The target is a lipocalin/cytosolic fatty-acid binding domain-containing protein from Pteriomorphia.

Target sequence: MALEEIKEKFVGVWKLDRSENFQEFLQEVGVGLPLRKMASLAKPEMTISIENDNKIKIVMKTGFFTQEDCFHLNEEFLKEMQGTLMKAIASYEDGMIKMTNTPVDPNSKVKQQVIHRERVGDEIILTLHTGNVVCKRYMKKIG

Starting nanobody (VHH), numbered sequentially along the chain: QVQLQESGGGLVQAGGSLRLSCAASGNISGLGVMGWYRQAPGKEREFVAAISSRGLTGYADSVKGRFTISRDNAKNTVYLQMNSLKPEDTAVYYCASGGNRYWGQGTQVTVSS

Computed backbone of the complex, before any changes:
Amino acid sequence: MALEEIKEKFVGVWKLDRSENFQEFLQEVGVGLPLRKMASLAKPEMTISIENDNKIKIVMKTGFFTQEDCFHLNEEFLKEMQGTLMKAIASYEDGMIKMTNTPVDPNSKVKQQVIHRERVGDEIILTLHTGNVVCKRYMKKIG
Amino acid sequence: QVQLQESGGGLVQAGGSLRLSCAASGNISGLGVMGWYRQAPGKEREFVAAISSRGLTGYADSVKGRFTISRDNAKNTVYLQMNSLKPEDTAVYYCASGGNRYWGQGTQVTVSS
Repeated sequence: MALEEIKEKFVGVWKLDRSENFQEFLQEVGVGLPLRKMASLAKPEMTISIENDNKIKIVMKTGFFTQEDCFHLNEEFLKEMQGTLMKAIASYEDGMIKMTNTPVDPNSKVKQQVIHRERVGDEIILTLHTGNVVCKRYMKKIG
Repeated sequence: QVQLQESGGGLVQAGGSLRLSCAASGNISGLGVMGWYRQAPGKEREFVAAISSRGLTGYADSVKGRFTISRDNAKNTVYLQMNSLKPEDTAVYYCASGGNRYWGQGTQVTVSS
């Protein structure tokens, strides 16, 4: 049920079309000025697939950077983000893939991040929350 | 596929120490962040420690200062040094790799009072 909807609505290859507040989001998560400007110009590809063991795989890739998340819904997984160890968990609710990333170290300067992925028409809209900053990124299907 | 094998569990008196090992085999390209979880009878599996491929570490509050995670990338092995053990540490300990993509079968640790 959840995986069938994800397969129908989210699986594929997606390319960034446009963003709102992305530089502000990067600043809030602690990305320095030179890297913030470079990241704001990048047009990443996002690949969403379902693996043989029913894990969801999400790959965000630019020419110089790749982030790969592979997980079961509602099961905590571990990842490294920007030099910080994070605990992550994702659910499928309200037609959205909702992921929360929390630093393993509660004293970390890195804030919790919430990412919602929602299929709207021919786009996936990523809504990114950290602190009081909300960012949207609009991804169009290319494959 | 990555296969993980834990070893080093056993029975130990409170205040004692054990060192757990987790050796990885098979297609090891996906090792990534490695961690330890544990599950006591009748309880949910809980996070213990994690280590990144670059050696960044993190610990649950309940084990901080007593447990140390380390890795030997050349041997594809992660270790958990457990000192000052308490009866509350009694559990099956599971190794995970690939950011919890792959799991071992677990090794029993029993801490007697």

No binder here has been made or tested, and all structures and binding effects are predictions.

The first trial combines Leu56→Phe, Tyr59→Gln and Gly99→Phe. In CDR2, Leu56 rests against target Gly83 and Leu85, and Tyr59 grazes target Val104; in CDR3, Gly99 forms a backbone hydrogen bond with target Leu78. For this variant, the modelled interface binds much worse than that of the starting design, which remains the current lead. No reliable pose emerges, and the three effects cannot be separated.

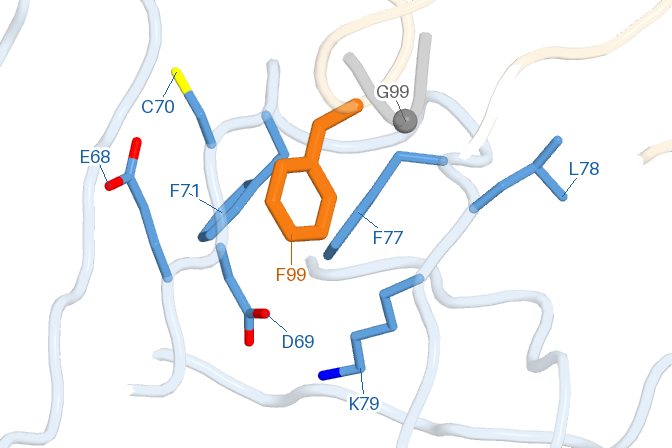
Gly99→Phe overlaid on the earlier pose near target Cys70, Phe77 and Leu78, with the old side chain gray, the new one orange and target residues blue. These views use one predicted model apiece and draw its polar contacts as dashes; some don't hold up in repeat predictions, and the text doesn't count them.

Val33→Pro alters a CDR1 residue nestled against target Leu78, Lys79, Glu80 and Leu85. With proline in place, predicted binding falls sharply. The binder has no dependable placement, perhaps because proline restricts the backbone and cannot reproduce valine's branched packing surface.

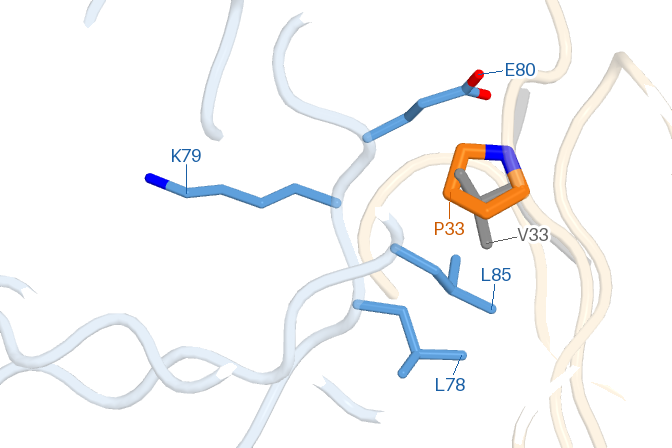
Val33→Pro beside target Leu78, Lys79, Glu80 and Leu85.

The next trial joins Gly30→Leu, Ser53→Arg and Arg101→Glu. The first two sites make no stable contact, whereas Arg101 in CDR3 forms a salt bridge with target Glu68 and a backbone hydrogen bond to target Lys55. The predicted advantage lies heavily with the current lead. The variant's pose is uncertain; repulsion from target Glu68 is plausible, but the charge reversal is not tested alone.

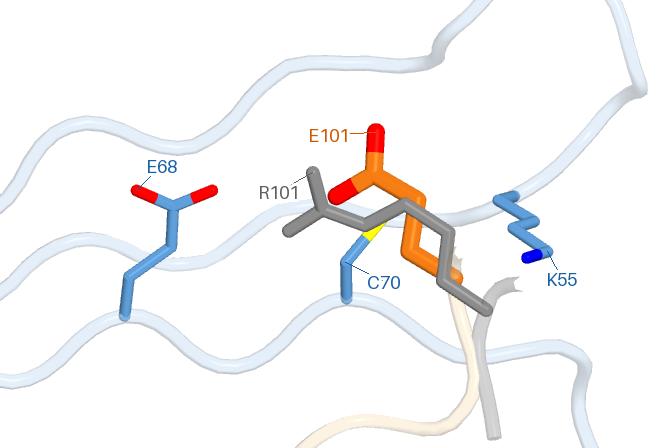
Arg101→Glu beside target Lys55, Glu68 and Cys70.

Leu56→Trp enlarges the residue lying on target Gly83 and Leu85. The result is a far looser predicted binder than the current lead. No credible complex forms, suggesting that this site accommodates an aromatic ring poorly, consistent with the earlier Phe56 variant.

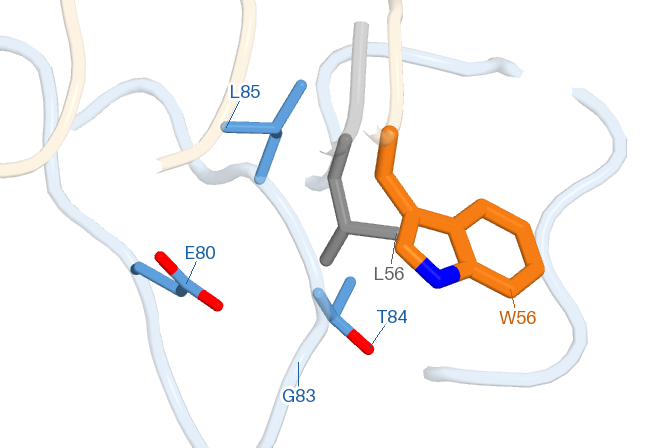
Leu56→Trp beside target Glu80, Gly83 and Leu85.

Ser52→Asn, Gly99→Asn and Asn100→Gly enter together. Ser52 in CDR2 skims target Glu80 and Leu85, and Gly99 pairs with the backbone of target Leu78. Asn100 hydrogen-bonds to the backbone of target Glu76 and lies against Phe77 and Leu78. The variant's interface is predicted to bind much better, and it becomes the current lead, carrying all three mutations forward.

Asn52 now packs and hydrogen-bonds with target Glu80. Asn99 bonds to the backbone of target Glu68 and Cys70 and contacts Lys79, while the Gly100 backbone bonds to target Lys55. Elsewhere, Arg101 gains a backbone bond with target Cys70, Tyr37 packs against target Glu76, and Ala50 against target Leu85. Moving the glycine may let CDR3 settle along the target's Glu68–Cys70 strand, although this trial credits no single mutation.

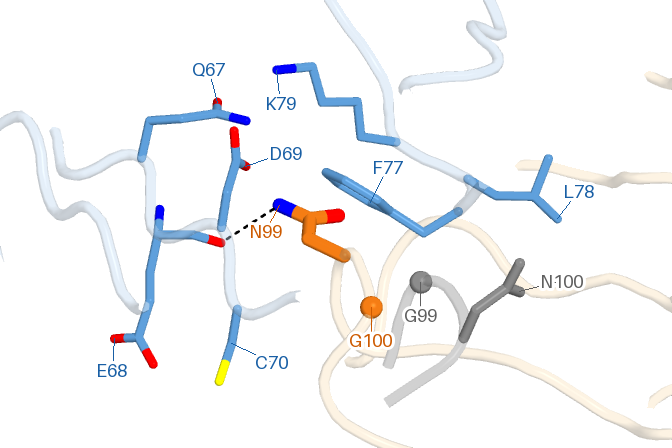
Gly99→Asn and Asn100→Gly near target Glu68, Cys70, Phe77 and Leu78.

Gly35→Trp adds bulk at a CDR1 position in slight contact with target Leu78. With this mutation, computed binding drops steeply. The pose becomes unreliable, probably because the indole ring has too little room between the two proteins.

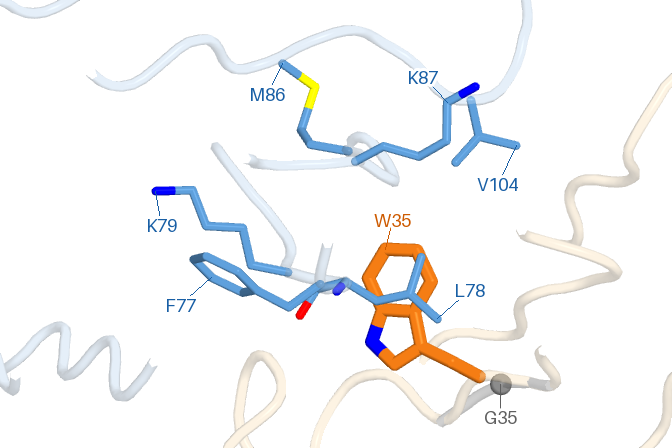
Gly35→Trp overlaid on the earlier pose near target Phe77, Leu78 and Lys87.

Ala50→Trp replaces a CDR2 methyl group touching target Leu78 and Leu85. In predicted binding, the current lead has a large advantage. Again no convincing pose appears; the leucines presumably sit too close to admit so large a side chain.

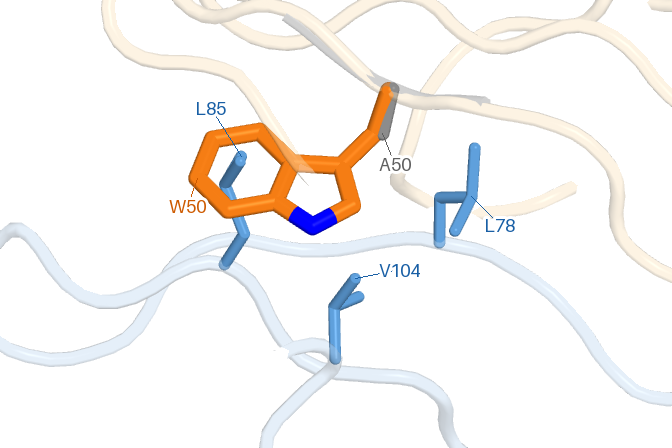
Ala50→Trp overlaid on the earlier pose near target Leu78, Leu85 and Val104.

Gly100→Tyr changes the residue whose backbone bonds to target Lys55. This variant is modelled as a much weaker binder than the current lead. Tyr100 keeps that bond, but the pose shifts: Arg101 loses its own bond to target Lys55, Asn99 leaves target Lys79, and Ala50 leaves target Leu85. A side chain here seems to disturb the seating of CDR3.

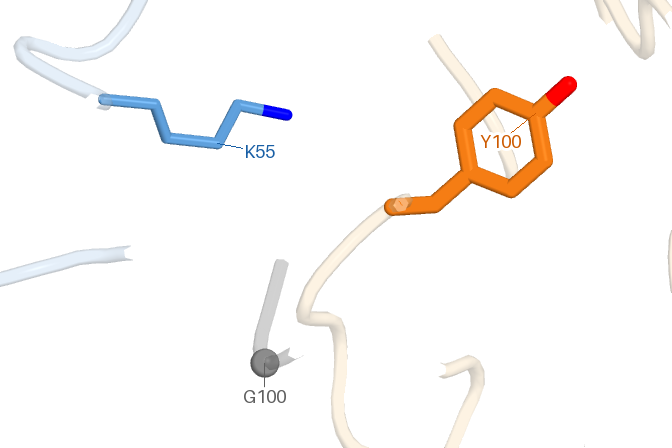
Gly100→Tyr beside target Lys55, with the old binder overlaid on the new pose.

Thr57→Leu, Gly98→Pro and Gly100→Ser form the next trial. Thr57 in CDR2 brushes target Leu85, Gly98 in CDR3 brushes target Glu68, and Gly100 bonds to target Lys55. The resulting interface is expected to bind far worse. Leu57 and Pro98 make only marginal contacts, Ser100 loses the hydrogen bond, and Asn99 switches its backbone pairing from target Cys70 to Leu78. Replacing two glycines may cost CDR3 its preferred conformation.

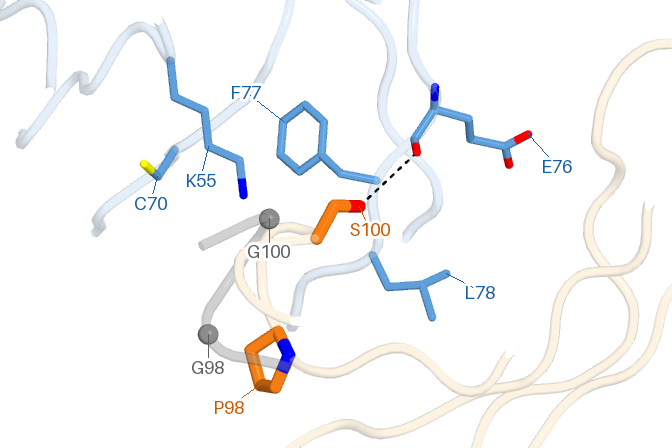
Gly100→Ser and Gly98→Pro near target Lys55, Cys70, Phe77 and Leu78.

Asn52→Asp, Arg54→Asn and Leu56→Ile all lie in CDR2. Asn52 bonds to target Glu80, Arg54 lightly touches target Glu80 and Gly83, and Leu56 covers target Leu85. With these in place, predicted binding falls greatly. None of the new residues holds a stable contact. Adding a negative charge and removing a positive one beside target Glu80 could explain this, though Ile56 may contribute.

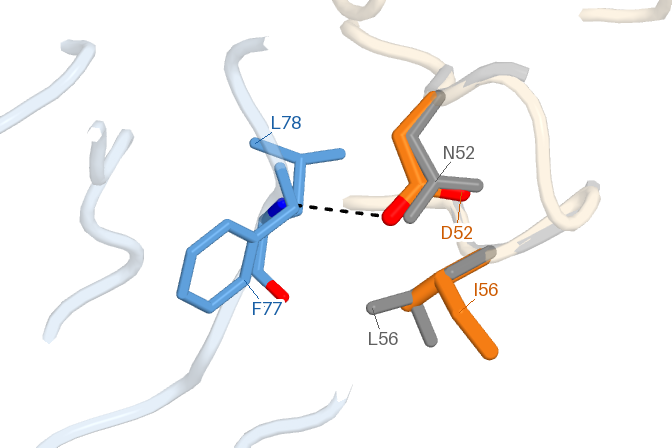
Asn52→Asp and Leu56→Ile with target Phe77 and Leu78, the old binder overlaid on the new pose.

Val33→Ile accompanies Asn99→Gly and Gly100→Asn, which restore the starting CDR3. Val33 contacts target Leu78, Lys79, Glu80 and Leu85; Asn99 bonds to target Glu68 and Cys70, and Gly100 to target Lys55. The computed comparison strongly favors the current lead. Ile33 keeps valine's partners and Asn100 returns to target Glu76 and Phe77, but both backbone bonds to target Cys70 vanish and Ala50 loses its packing. The CDR3 reversal is the likelier cause, although Ile33 is not isolated.

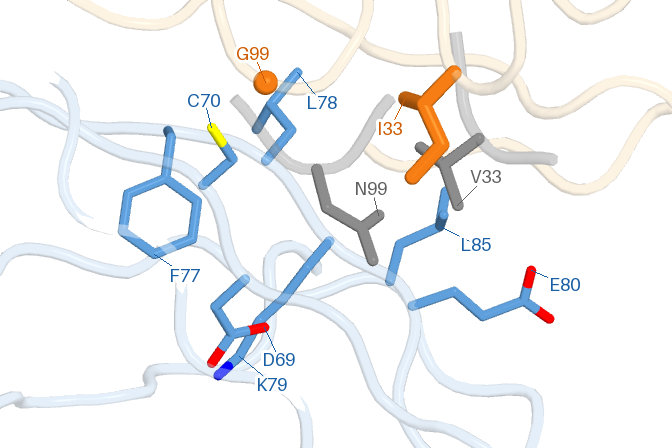
Val33→Ile and Asn99→Gly near target Cys70, Leu78, Lys79 and Leu85.

Thr57→Ile makes a residue at the edge of target Leu85 more hydrophobic. The variant is predicted to bind about as tightly as the current lead, which is retained. Ile57 also only grazes that leucine, so it probably buries little extra surface.

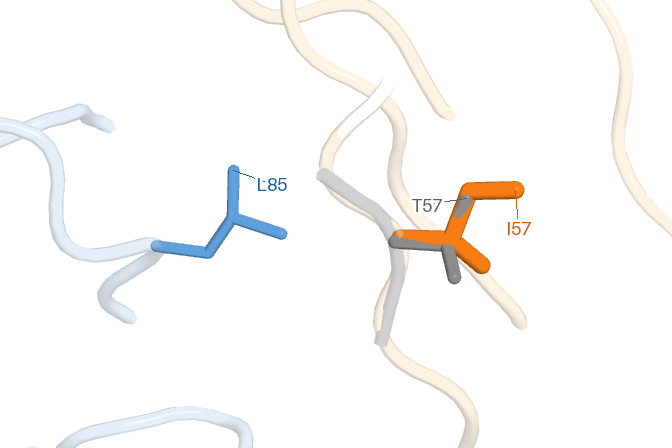
Thr57→Ile beside target Leu85.

Arg101→Tyr replaces a residue that forms a salt bridge with target Glu68 and backbone bonds with Lys55 and Cys70, but also lies near the target's like-charged Lys57. For this variant, the modelled interface binds better, and it becomes the current lead.

Tyr101 packs against target Lys55, Cys70, Phe71, His72 and Phe77 and hydrogen-bonds to Glu75. Asn99 trades its bonds to target Glu68 and Cys70 for packing on Glu68, to which the Gly100 backbone now bonds, and Ala50 leaves target Leu85. Filling this partly aromatic site and relieving charge repulsion apparently outweigh the lost salt bridge.

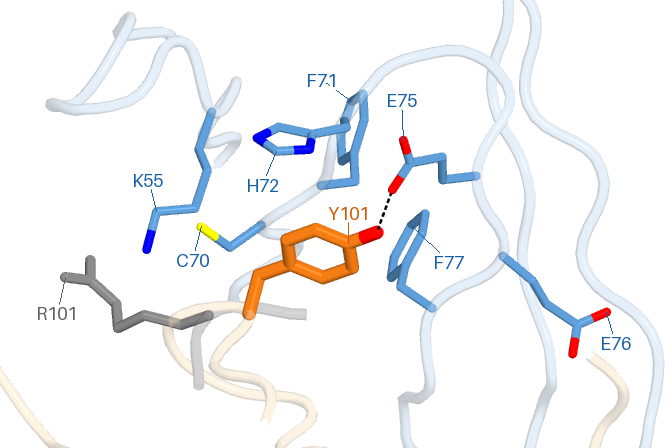
Arg101→Tyr among target Lys55, Cys70, Phe71, His72, Glu75 and Phe77.

Gly58→Ser, Tyr59→Glu and Gly98→Pro alter three lightly engaged residues. Gly58 skims target Leu85 and Val104, Tyr59 skims Val104, and Gly98 skims target Cys70 and Leu78. With all three in place, expected binding falls steeply. No trustworthy pose remains, and such sparse contacts do not explain the loss.

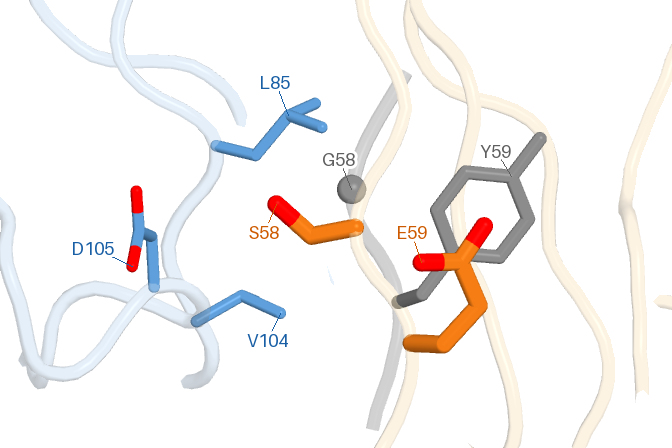
Gly58→Ser and Tyr59→Glu near target Leu85, Val104 and Asp105.

Ala50→Gly removes the methyl group resting on target Leu78. The predicted advantage goes to the current lead. Gly50 scarcely reaches the target, Leu56 loses target Leu85, and Asn99 and Gly100 lose their contacts with target Glu68, although framework Tyr37 and Arg45 gain hydrogen bonds to the target backbone. Together with the Trp50 result, this suggests that alanine is about the size the gap allows.

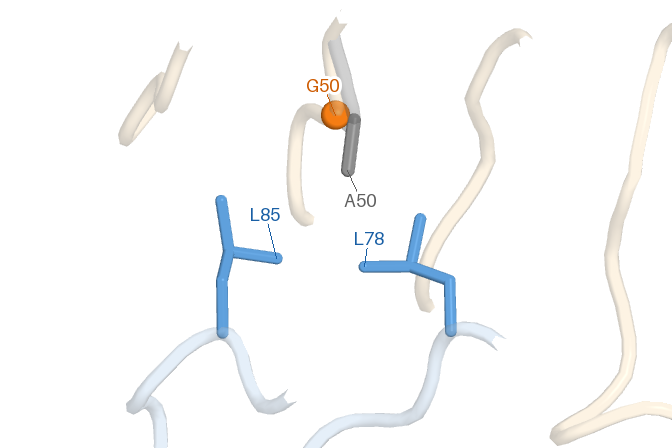
Ala50→Gly beside target Leu78 and Leu85.

Gly100→Asn, now alone, alters the residue whose backbone bonds to target Lys55 and Glu68. The result is a looser predicted binder than the current lead. Asn100 retains only the bond to Lys55, and Asn99 no longer packs against target Glu68. As with tyrosine and serine, a side chain appears to hinder a loop shape that glycine permits.

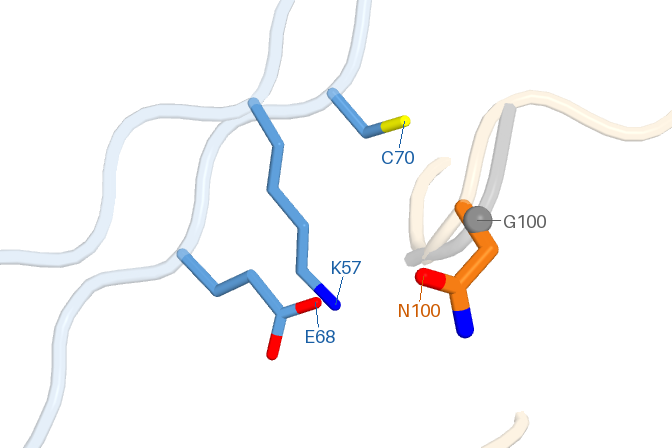
Gly100→Asn near target Lys57, Glu68 and Cys70.

Arg54→Lys, Gly98→Lys and Asn99→Lys are introduced together. Arg54 by now forms a salt bridge with target Glu80, Gly98 grazes target Cys70 and Leu78, and Asn99 lies against target Glu68. The variant's interface is predicted to bind much worse. Lys54 makes no lasting contact and Lys98 only brushes target Leu78. Lys99 keeps the packing and bonds to the backbone of target Glu68 and Leu78, but Gly100 loses its bond to Glu68. The lysines form no salt bridges, which may leave these losses uncompensated.

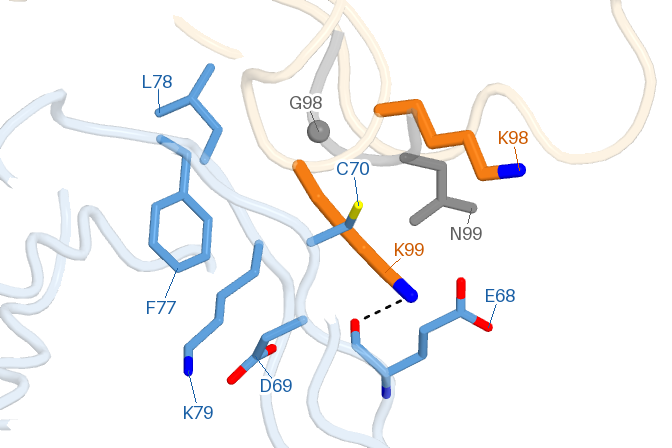
Asn99→Lys and Gly98→Lys near target Glu68, Cys70 and Leu78, with the old binder overlaid on the new pose.

The best design overall carries Ser52→Asn, Gly99→Asn, Asn100→Gly and Arg101→Tyr. Its interface is confidently modelled, and its predicted binding is far better than that of the starting design.

Final sequence: QVQLQESGGGLVQAGGSLRLSCAASGNISGLGVMGWYRQAPGKEREFVAAINSRGLTGYADSVKGRFTISRDNAKNTVYLQMNSLKPEDTAVYYCASGNGYYWGQGTQVTVSS

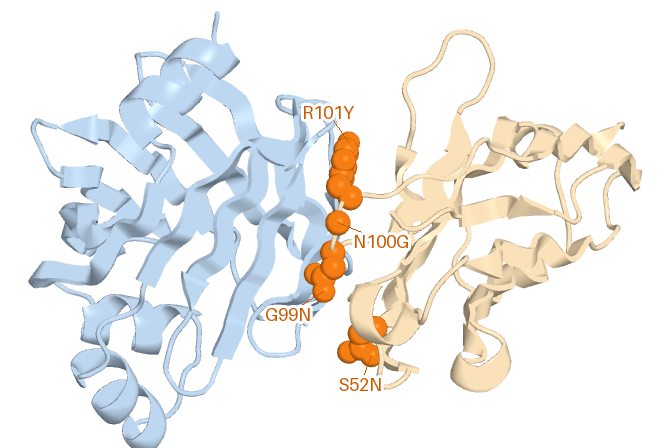
The final complex, with the target pale blue, the binder pale orange and side chains that differ from the start as orange spheres.

The predictions favor a binder that fits closely over target Leu78 and Leu85, using modest nonpolar side chains at Val33, Ala50 and Leu56 and leaving Gly35 small. In the framework, Phe47 covers target Leu78, Lys87 and Val104, Tyr37 bonds to target Glu76, and Arg45 pairs with target Glu75, though none of these three was varied. Target Glu80 appears to suit hydrogen-bond donors and positive charge, supplied by Asn52 and Arg54. In CDR3, the models prefer Asn99 against target Glu68, a glycine at 100 whose backbone reaches target Lys55 and Glu68, and an aromatic, hydroxyl-bearing Tyr101 among target Cys70, Phe71, His72, Glu75 and Phe77.

They disfavor tryptophan at binder positions 35, 50 and 56, proline at 33, glycine at 50, and the side chains tried at 100. Acidic residues facing target Glu68 or Glu80, and replacements of binder Gly98, also look unfavorable, but that evidence comes only from combined mutations.